# Mutating a nanobody against a Gryllotalpicola N-acetyltransferase

The nanobody covered a surface of this Gryllotalpicola N-acetyltransferase made of a strand edge, nearby loops and two helices, with hydrophobic side chains in the middle and charged ones toward the rim. All structures and binding effects described here were predicted by computation, and none was measured in a laboratory.

Target sequence: MDDSDTTVRDTGSRYLIAIGATDAGFLEYLDQGPRRVFLHTEVSPEFGGRGLAGQLVRAALDDVRAQGKRLVNFCPYVAGFLEKNHEWDELIDRPTPAVLEAVRAYSDR

Starting nanobody: QVQLVESGGGLVQPGRSLRLSCAASGYPISLVLTAWYRQAPGKQRELVASISWKGNTYYADSVKGRFTISRDNGKNTVYLQMNSLKPEDTAVYYCNVNALPYWGQGTQVTVSS

Modelled complex:
């Protein structure tokens, strides 16, 4: 019986999804005060079609709630996910000026 | 306050093109994620295309190669160029920023022979 090898872990700047020892994708974020800002999601093409991006995003959203944080989403994949899955809608904040400044500074690195 | 106004929809024959506009006020579009969604009768709304604050673009597989999202920061407007339209593209099209759960009235696109 195949064991589930899929895991999601938080590095402090990315949620990583792995199958066994192999990293399959990530969701990159930054924190600005009480707000976790989702920036980019990527799953390696060789792992596409397995629902890994959805698993990654669900785990990340659950973690944002568990940590008592708010969400500001700049990630296109997450935008699509949230349109299909509304149980996290109460977490979604407008970008504040401080968040916009943080994102701009991030993009300049 | 962010306000978004969609326009450019219409009735067209298959194989033709339309360009949708999303005129924004309240925030510079260069600082936010802007996305086009569509909703056909009886279906869930789906993401069609997006353009990030960095200018990176993303497309649903069903529209890749046919649709192009772009922006004009001077006009604070995001566009969706829809080429090679198919009946399956028939829907109300909405623009949205940062996946906020607020929607305008959208613009109807109907592709029919």

Residues are numbered sequentially along each chain, with no antibody scheme applied. Mutations were always in the binder, and each variant was compared with the baseline, meaning the best design up to that point.

## 1. Trp53 to Phe

Changing Trp53 to Phe in CDR2 was predicted to stabilize the complex. The tryptophan had rested against target Leu39, Phe74, Val103, Tyr106 and Ser107. Phenylalanine kept all of these partners, while binder Lys54 additionally reached target Tyr106. The smaller ring may have fitted this largely hydrophobic patch more comfortably. This variant became the baseline.

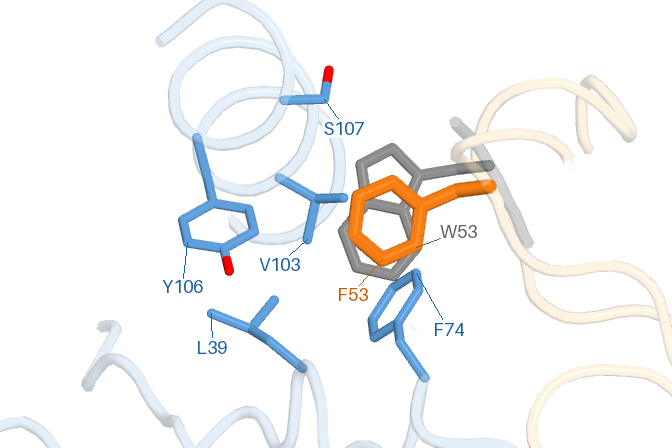
Trp53 to Phe beside target Leu39, Phe74, Val103, Tyr106 and Ser107, with the old side chain gray, the new one orange and target residues blue. Throughout, dashed lines are the polar contacts of just the one model drawn; the text counts only contacts that most of the models share.

## 2. Ala99 to Tyr

With Ala99 mutated to Tyr in CDR3, computed binding went down sharply. The alanine had touched Ala79 on a target helix, and the variant could not be placed reliably. A spot that accommodated a methyl group probably lacked room for a phenol ring.

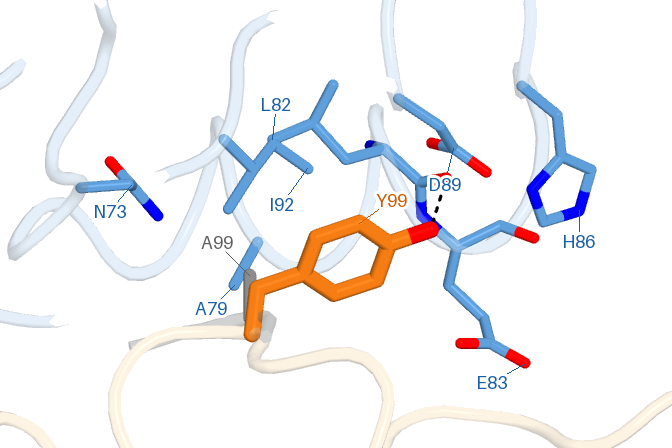
Ala99 to Tyr, with target Ala79, Leu82 and Glu83 among the residues shown.

## 3. Lys54 to Tyr

Mutating Lys54 to Tyr in CDR2 was expected to reduce affinity. Lysine had lain along target Tyr106 and Ser107, whereas tyrosine touched and hydrogen-bonded to Tyr106 alone. The new bond apparently did not make up for giving up the flexible, charged side chain and its contact with Ser107.

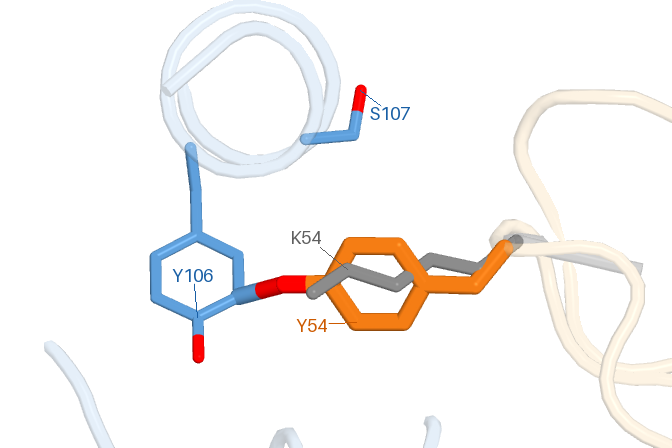
Lys54 to Tyr next to target Tyr106 and Ser107.

## 4. Asn56 to Phe and Asn98 to Gln

Combining Asn56 to Phe in CDR2 with Asn98 to Gln in CDR3 gave a large predicted loss. Phe56 reached target His40, where the asparagine had held no stable contact. Gln98 stayed against target Phe74 and Pro95 and hydrogen-bonded to the backbone of Asn73.

Elsewhere, binder Ser52 and Tyr58 gained contacts around target Pro76, but binder Arg45 lost its salt bridge to target Glu83, and binder Leu31 left target Leu100. Those losses may have outweighed the gains, though neither mutation could be blamed individually.

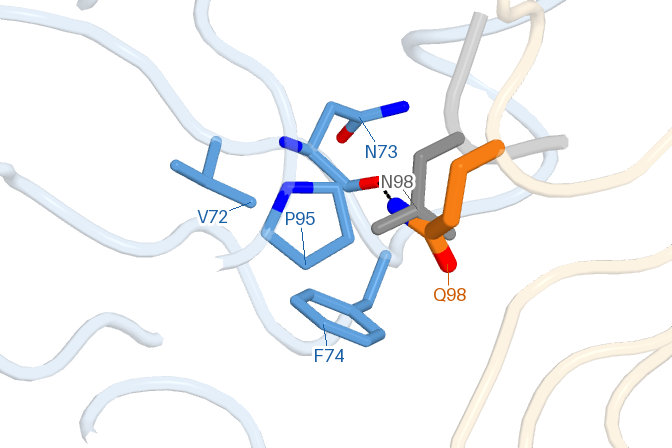
Asn98 to Gln near target Asn73, Phe74 and Pro95.

## 5. Leu100 to Asp

Replacing the binder's Leu100 with Asp in CDR3 was predicted to destabilize the complex severely. The leucine had leaned against target Arg94. An acid might seem a natural partner for arginine, but this variant yielded no dependable binding geometry, leaving no contacts to explain the result.

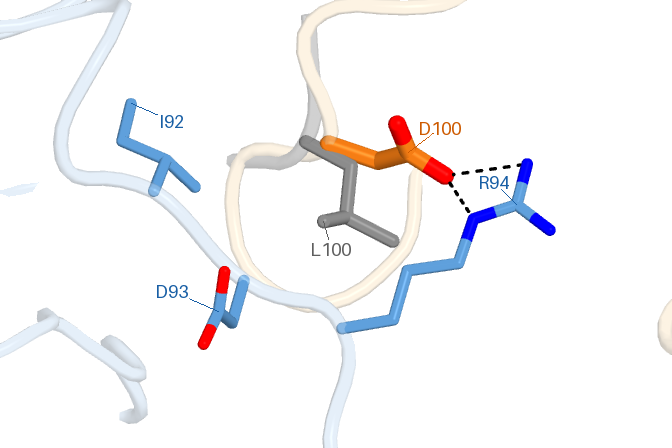
Binder Leu100 to Asp beside target Ile92, Asp93 and Arg94.

## 6. Phe53 to Ile

Phe53 to Ile was predicted to impair binding. Isoleucine still met target Phe74, Val103 and Ser107 but missed Leu39 and Tyr106. Binder Leu31 and Pro101 also lost touch with target Leu100 and Ile92, respectively. A short, branched side chain seemed unable to span the patch as the flat ring had.

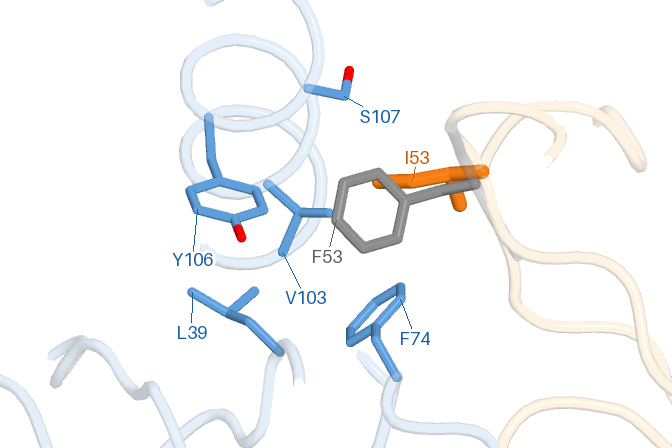
Phe53 to Ile among target Leu39, Phe74, Val103, Tyr106 and Ser107.

## 7. Tyr27 to Arg

When Tyr27 in CDR1 became Arg, computed binding fell steeply. The tyrosine had rested on target Pro95, and the variant's placement was uncertain. Aromatic rings pair well with proline, so losing the ring may have mattered, as may adding a positive charge near target Arg94.

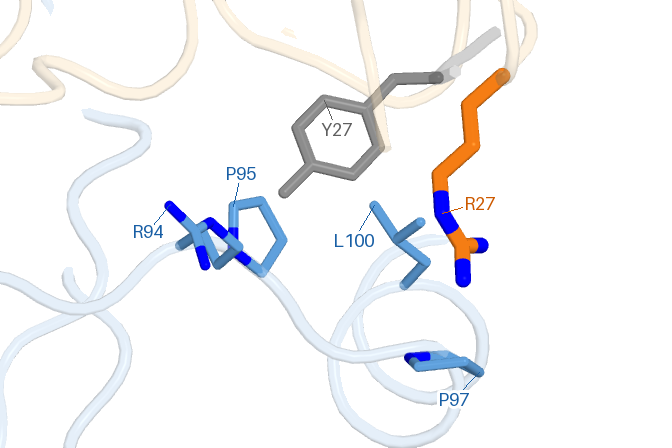
Tyr27 to Arg, overlaid on the earlier design's pose, near target Arg94, Pro95, Pro97 and Leu100.

## 8. Leu31 to Trp

Leu31 to Trp in CDR1 left predicted binding essentially unchanged. Both side chains contacted Leu100 and Arg104 on a target helix. The position seemed open enough to accept a larger group without offering it new partners, and the baseline kept leucine.

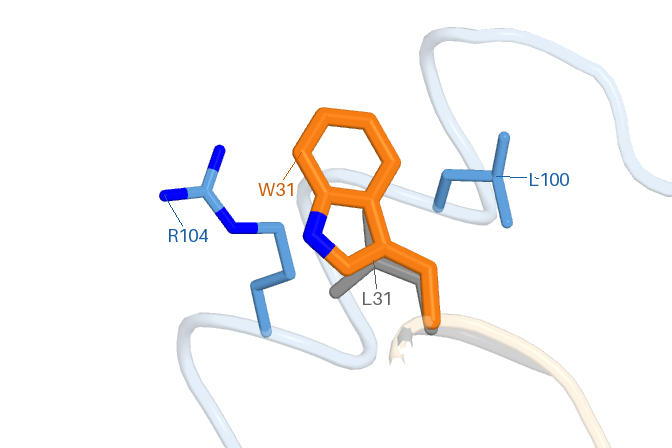
Leu31 to Trp against target Leu100 and Arg104.

## 9. Leu33 to Gly and Asn98 to Leu

Pairing Leu33 to Gly in CDR1 with Asn98 to Leu in CDR3 was expected to reduce affinity greatly. Leu33 had covered target Phe74 and Pro76, while Asn98 had sat against Asn73, Phe74 and Pro95. No reliable complex emerged. Removing a hydrophobic side chain and a polar amide from around Phe74 could each have been costly, and this variant could not separate them.

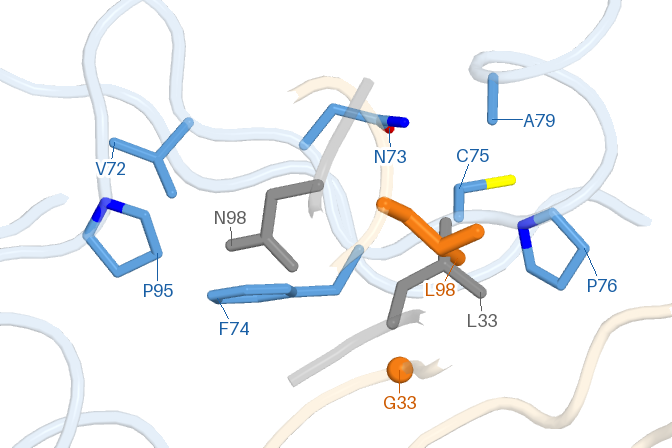
Leu33 to Gly and Asn98 to Leu around target Asn73, Phe74, Pro76 and Pro95.

## 10. Phe53 to Tyr

Phe53 to Tyr brought a predicted loss. Like isoleucine, tyrosine kept target Phe74, Val103 and Ser107 but lost Leu39 and Tyr106. Binder Trp103 gained contact with target Glu83, while binder Leu31 left target Arg104. The added hydroxyl may have forced the ring to sit differently on the hydrophobic patch.

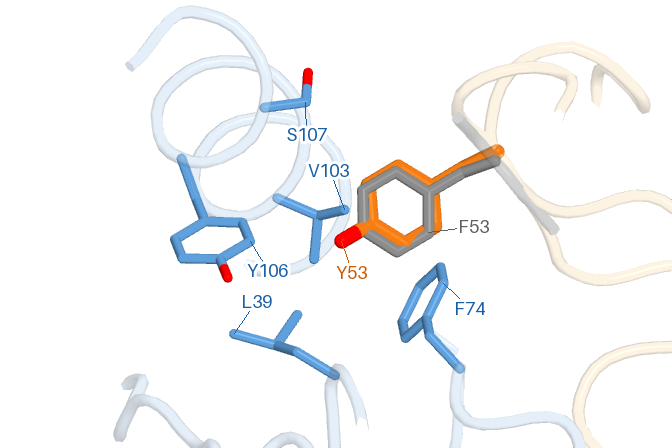
Phe53 to Tyr with target Leu39, Phe74, Val103, Tyr106 and Ser107.

## 11. Pro101 to Tyr

Substituting Tyr for Pro101 in CDR3 was predicted to impair binding badly. Proline had touched target Ile92, and the variant found no convincing position on the target. Proline restricts the backbone, so the mutation may have loosened the loop as well as crowding the contact.

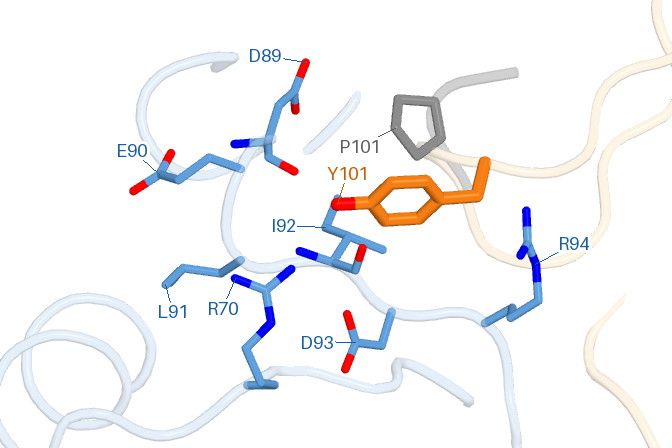
Pro101 to Tyr, overlaid on the earlier design's pose, near target Leu91, Ile92, Asp93 and Arg94.

## 12. Asn98 to Leu

On its own, Asn98 to Leu produced a large predicted loss. The asparagine's contacts with target Asn73, Phe74 and Pro95 gave way to an uncertain binding mode. Leucine is similar in size but cannot hydrogen-bond through its side chain, which suggested a need for a polar group beside the target backbone. This mutation was enough to account for variant 9, leaving the effect of Gly33 unknown.

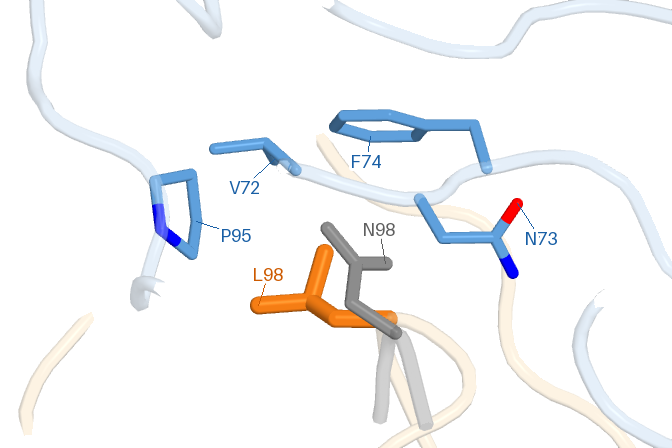
Asn98 to Leu beside target Val72, Asn73, Phe74 and Pro95.

## 13. Ser50 to Asn and Leu100 to Asp

Together, Ser50 to Asn in CDR2 and Leu100 to Asp in CDR3 were expected to enhance affinity. Asp100 formed a salt bridge with target Arg94, while Asn50, like the serine, only grazed target Pro76. Binder Ala99 and Trp103 gained contacts with target Leu82 and Glu83, respectively. Binder Phe53 lost target Leu39, and binder Lys54 lost target Ser107.

Asp100 alone had been a large predicted loss from the same baseline, so Asn50 changed how the acid was tolerated. Its faint contact did not explain why, and it was never tried alone. Both mutations were carried forward.

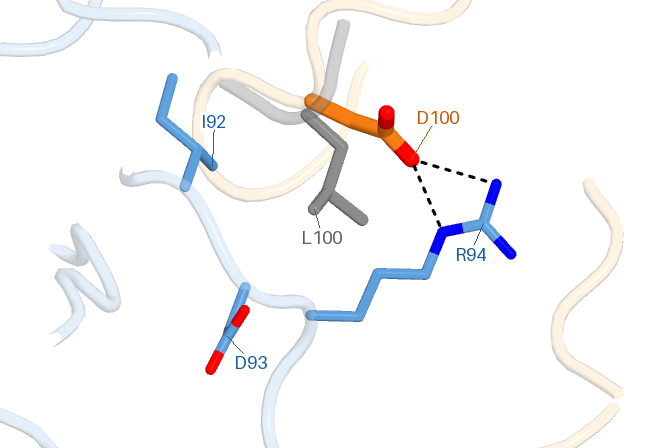
Binder Leu100 to Asp with target Ile92, Asp93 and Arg94.

## 14. Leu33 to Asp

Leu33 to Asp was predicted to destabilize the complex strongly. Leucine had covered target Phe74 and Pro76, and with aspartate the binder had no trustworthy placement. Burying a carboxylate against these nonpolar rings would probably strip away its water without supplying a compensating partner.

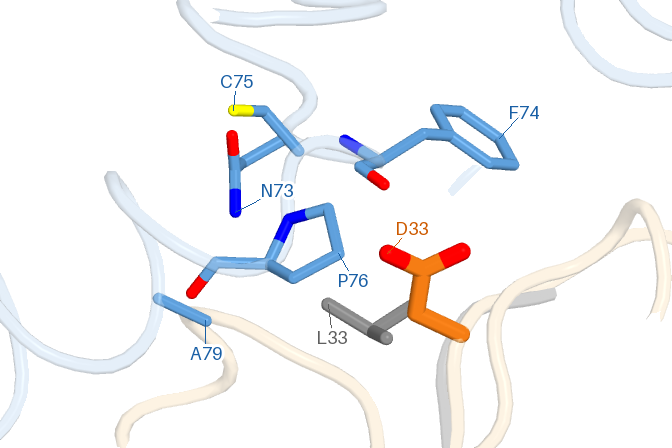
Leu33 to Asp, overlaid on the earlier design's pose, near target Phe74, Cys75 and Pro76.

## 15. Lys54 to Arg

Computed binding went down when Lys54 was changed to Arg. Lysine had rested against target Tyr106, whereas arginine only brushed Tyr106 and Ser107. Positive charge alone was apparently insufficient. Since tyrosine had also fared worse, this spot may have suited lysine's slimmer shape.

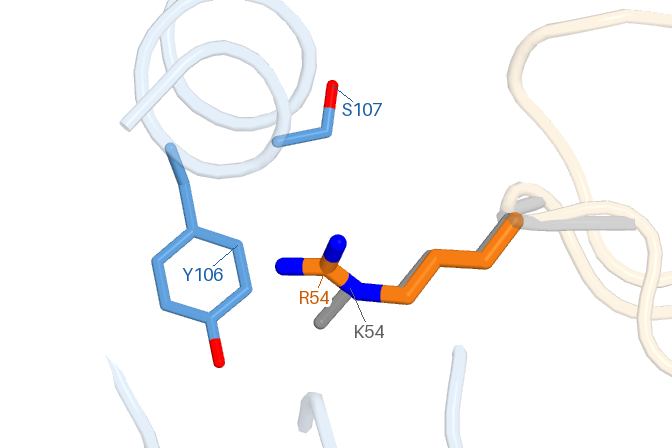
Lys54 to Arg near target Tyr106 and Ser107.

## 16. Phe53 to Ala and Tyr102 to Glu

Phe53 to Ala, combined with Tyr102 to Glu in CDR3, was expected to reduce affinity drastically. Phe53 had contacted target Phe74, Val103, Tyr106 and Ser107, while Tyr102 had only skimmed target Arg94. The variant could not be positioned with confidence. Stripping the ring from position 53 was a plausible cause, given the earlier substitutions there, but Glu102 may also have contributed.

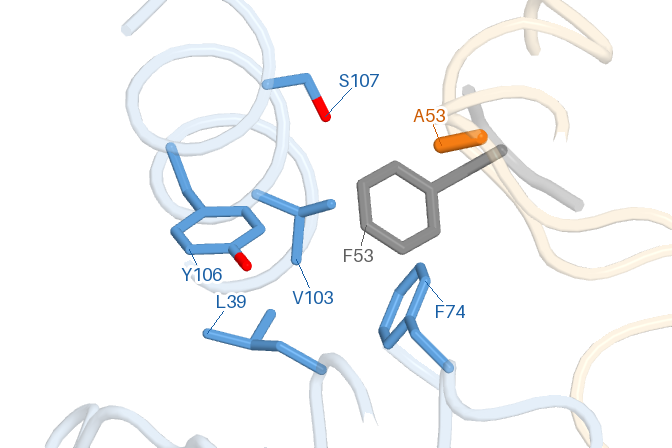
Phe53 to Ala facing target Leu39, Phe74, Val103, Tyr106 and Ser107.

## 17. Val32 to Leu

Val32 to Leu in CDR1 gave a large predicted gain. Valine had lightly touched target Phe74, Pro95 and Leu100, and leucine just grazed Phe74 and Leu100, so direct contacts did not explain the result.

The binder did shift on the target. Its Tyr27 reached target Leu100, its Leu33 reached Cys75, and its Leu47 formed a backbone hydrogen bond to Glu83. Meanwhile, binder Leu31 left target Leu100, and target Glu83 lost its contact with binder Tyr37 and its salt bridge with binder Arg45. The longer side chain may have adjusted CDR1 and reseated the interface. This mutation was kept.

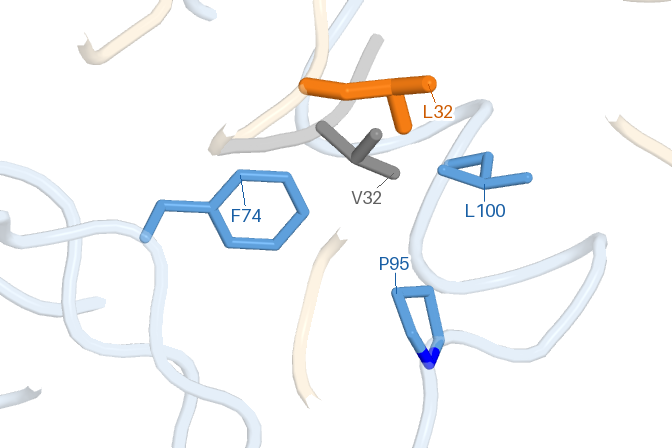
Val32 to Leu near target Phe74, Pro95 and Leu100.

## The final design

The best design carried Val32 to Leu, Ser50 to Asn, Trp53 to Phe and Leu100 to Asp. It was predicted to bind far better than the starting nanobody, with a confidently modelled interface.

Final nanobody: QVQLVESGGGLVQPGRSLRLSCAASGYPISLLLTAWYRQAPGKQRELVANISFKGNTYYADSVKGRFTISRDNGKNTVYLQMNSLKPEDTAVYYCNVNADPYWGQGTQVTVSS

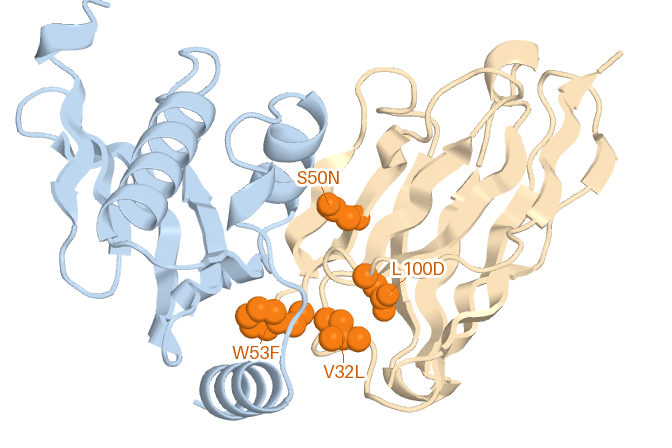
The final complex, with the target pale blue, the binder pale orange and side chains that differ from the start as orange spheres.

## What this target wants from a binder

The predictions favored hydrophobic cover around target Phe74. Binder position 53 did best with Phe, which in the final model spanned target Leu39, Phe74, Val103, Tyr106 and Ser107, while binder Leu33 covered target Phe74, Cys75 and Pro76. Binder Leu32 was favored over Val, probably for an indirect effect on the fit.

Polar side chains suited the exposed target backbone. In the final model, binder Asn98 hydrogen-bonded to the backbone of target Asn73, and binder Asn50 to that of target Pro76. Binder Asp100 paired with target Arg94, but was favored only alongside Asn50.

Around these contacts, the predictions supported keeping the binder's aromatic Tyr27, slender Lys54, small Ala99 and rigid Pro101, while position 31 accepted Leu or Trp. They argued against Arg at 27, an acid at 33, Ile or Tyr at 53, Tyr or Arg at 54, Leu at 98, and a bulky Tyr at 99 or 101.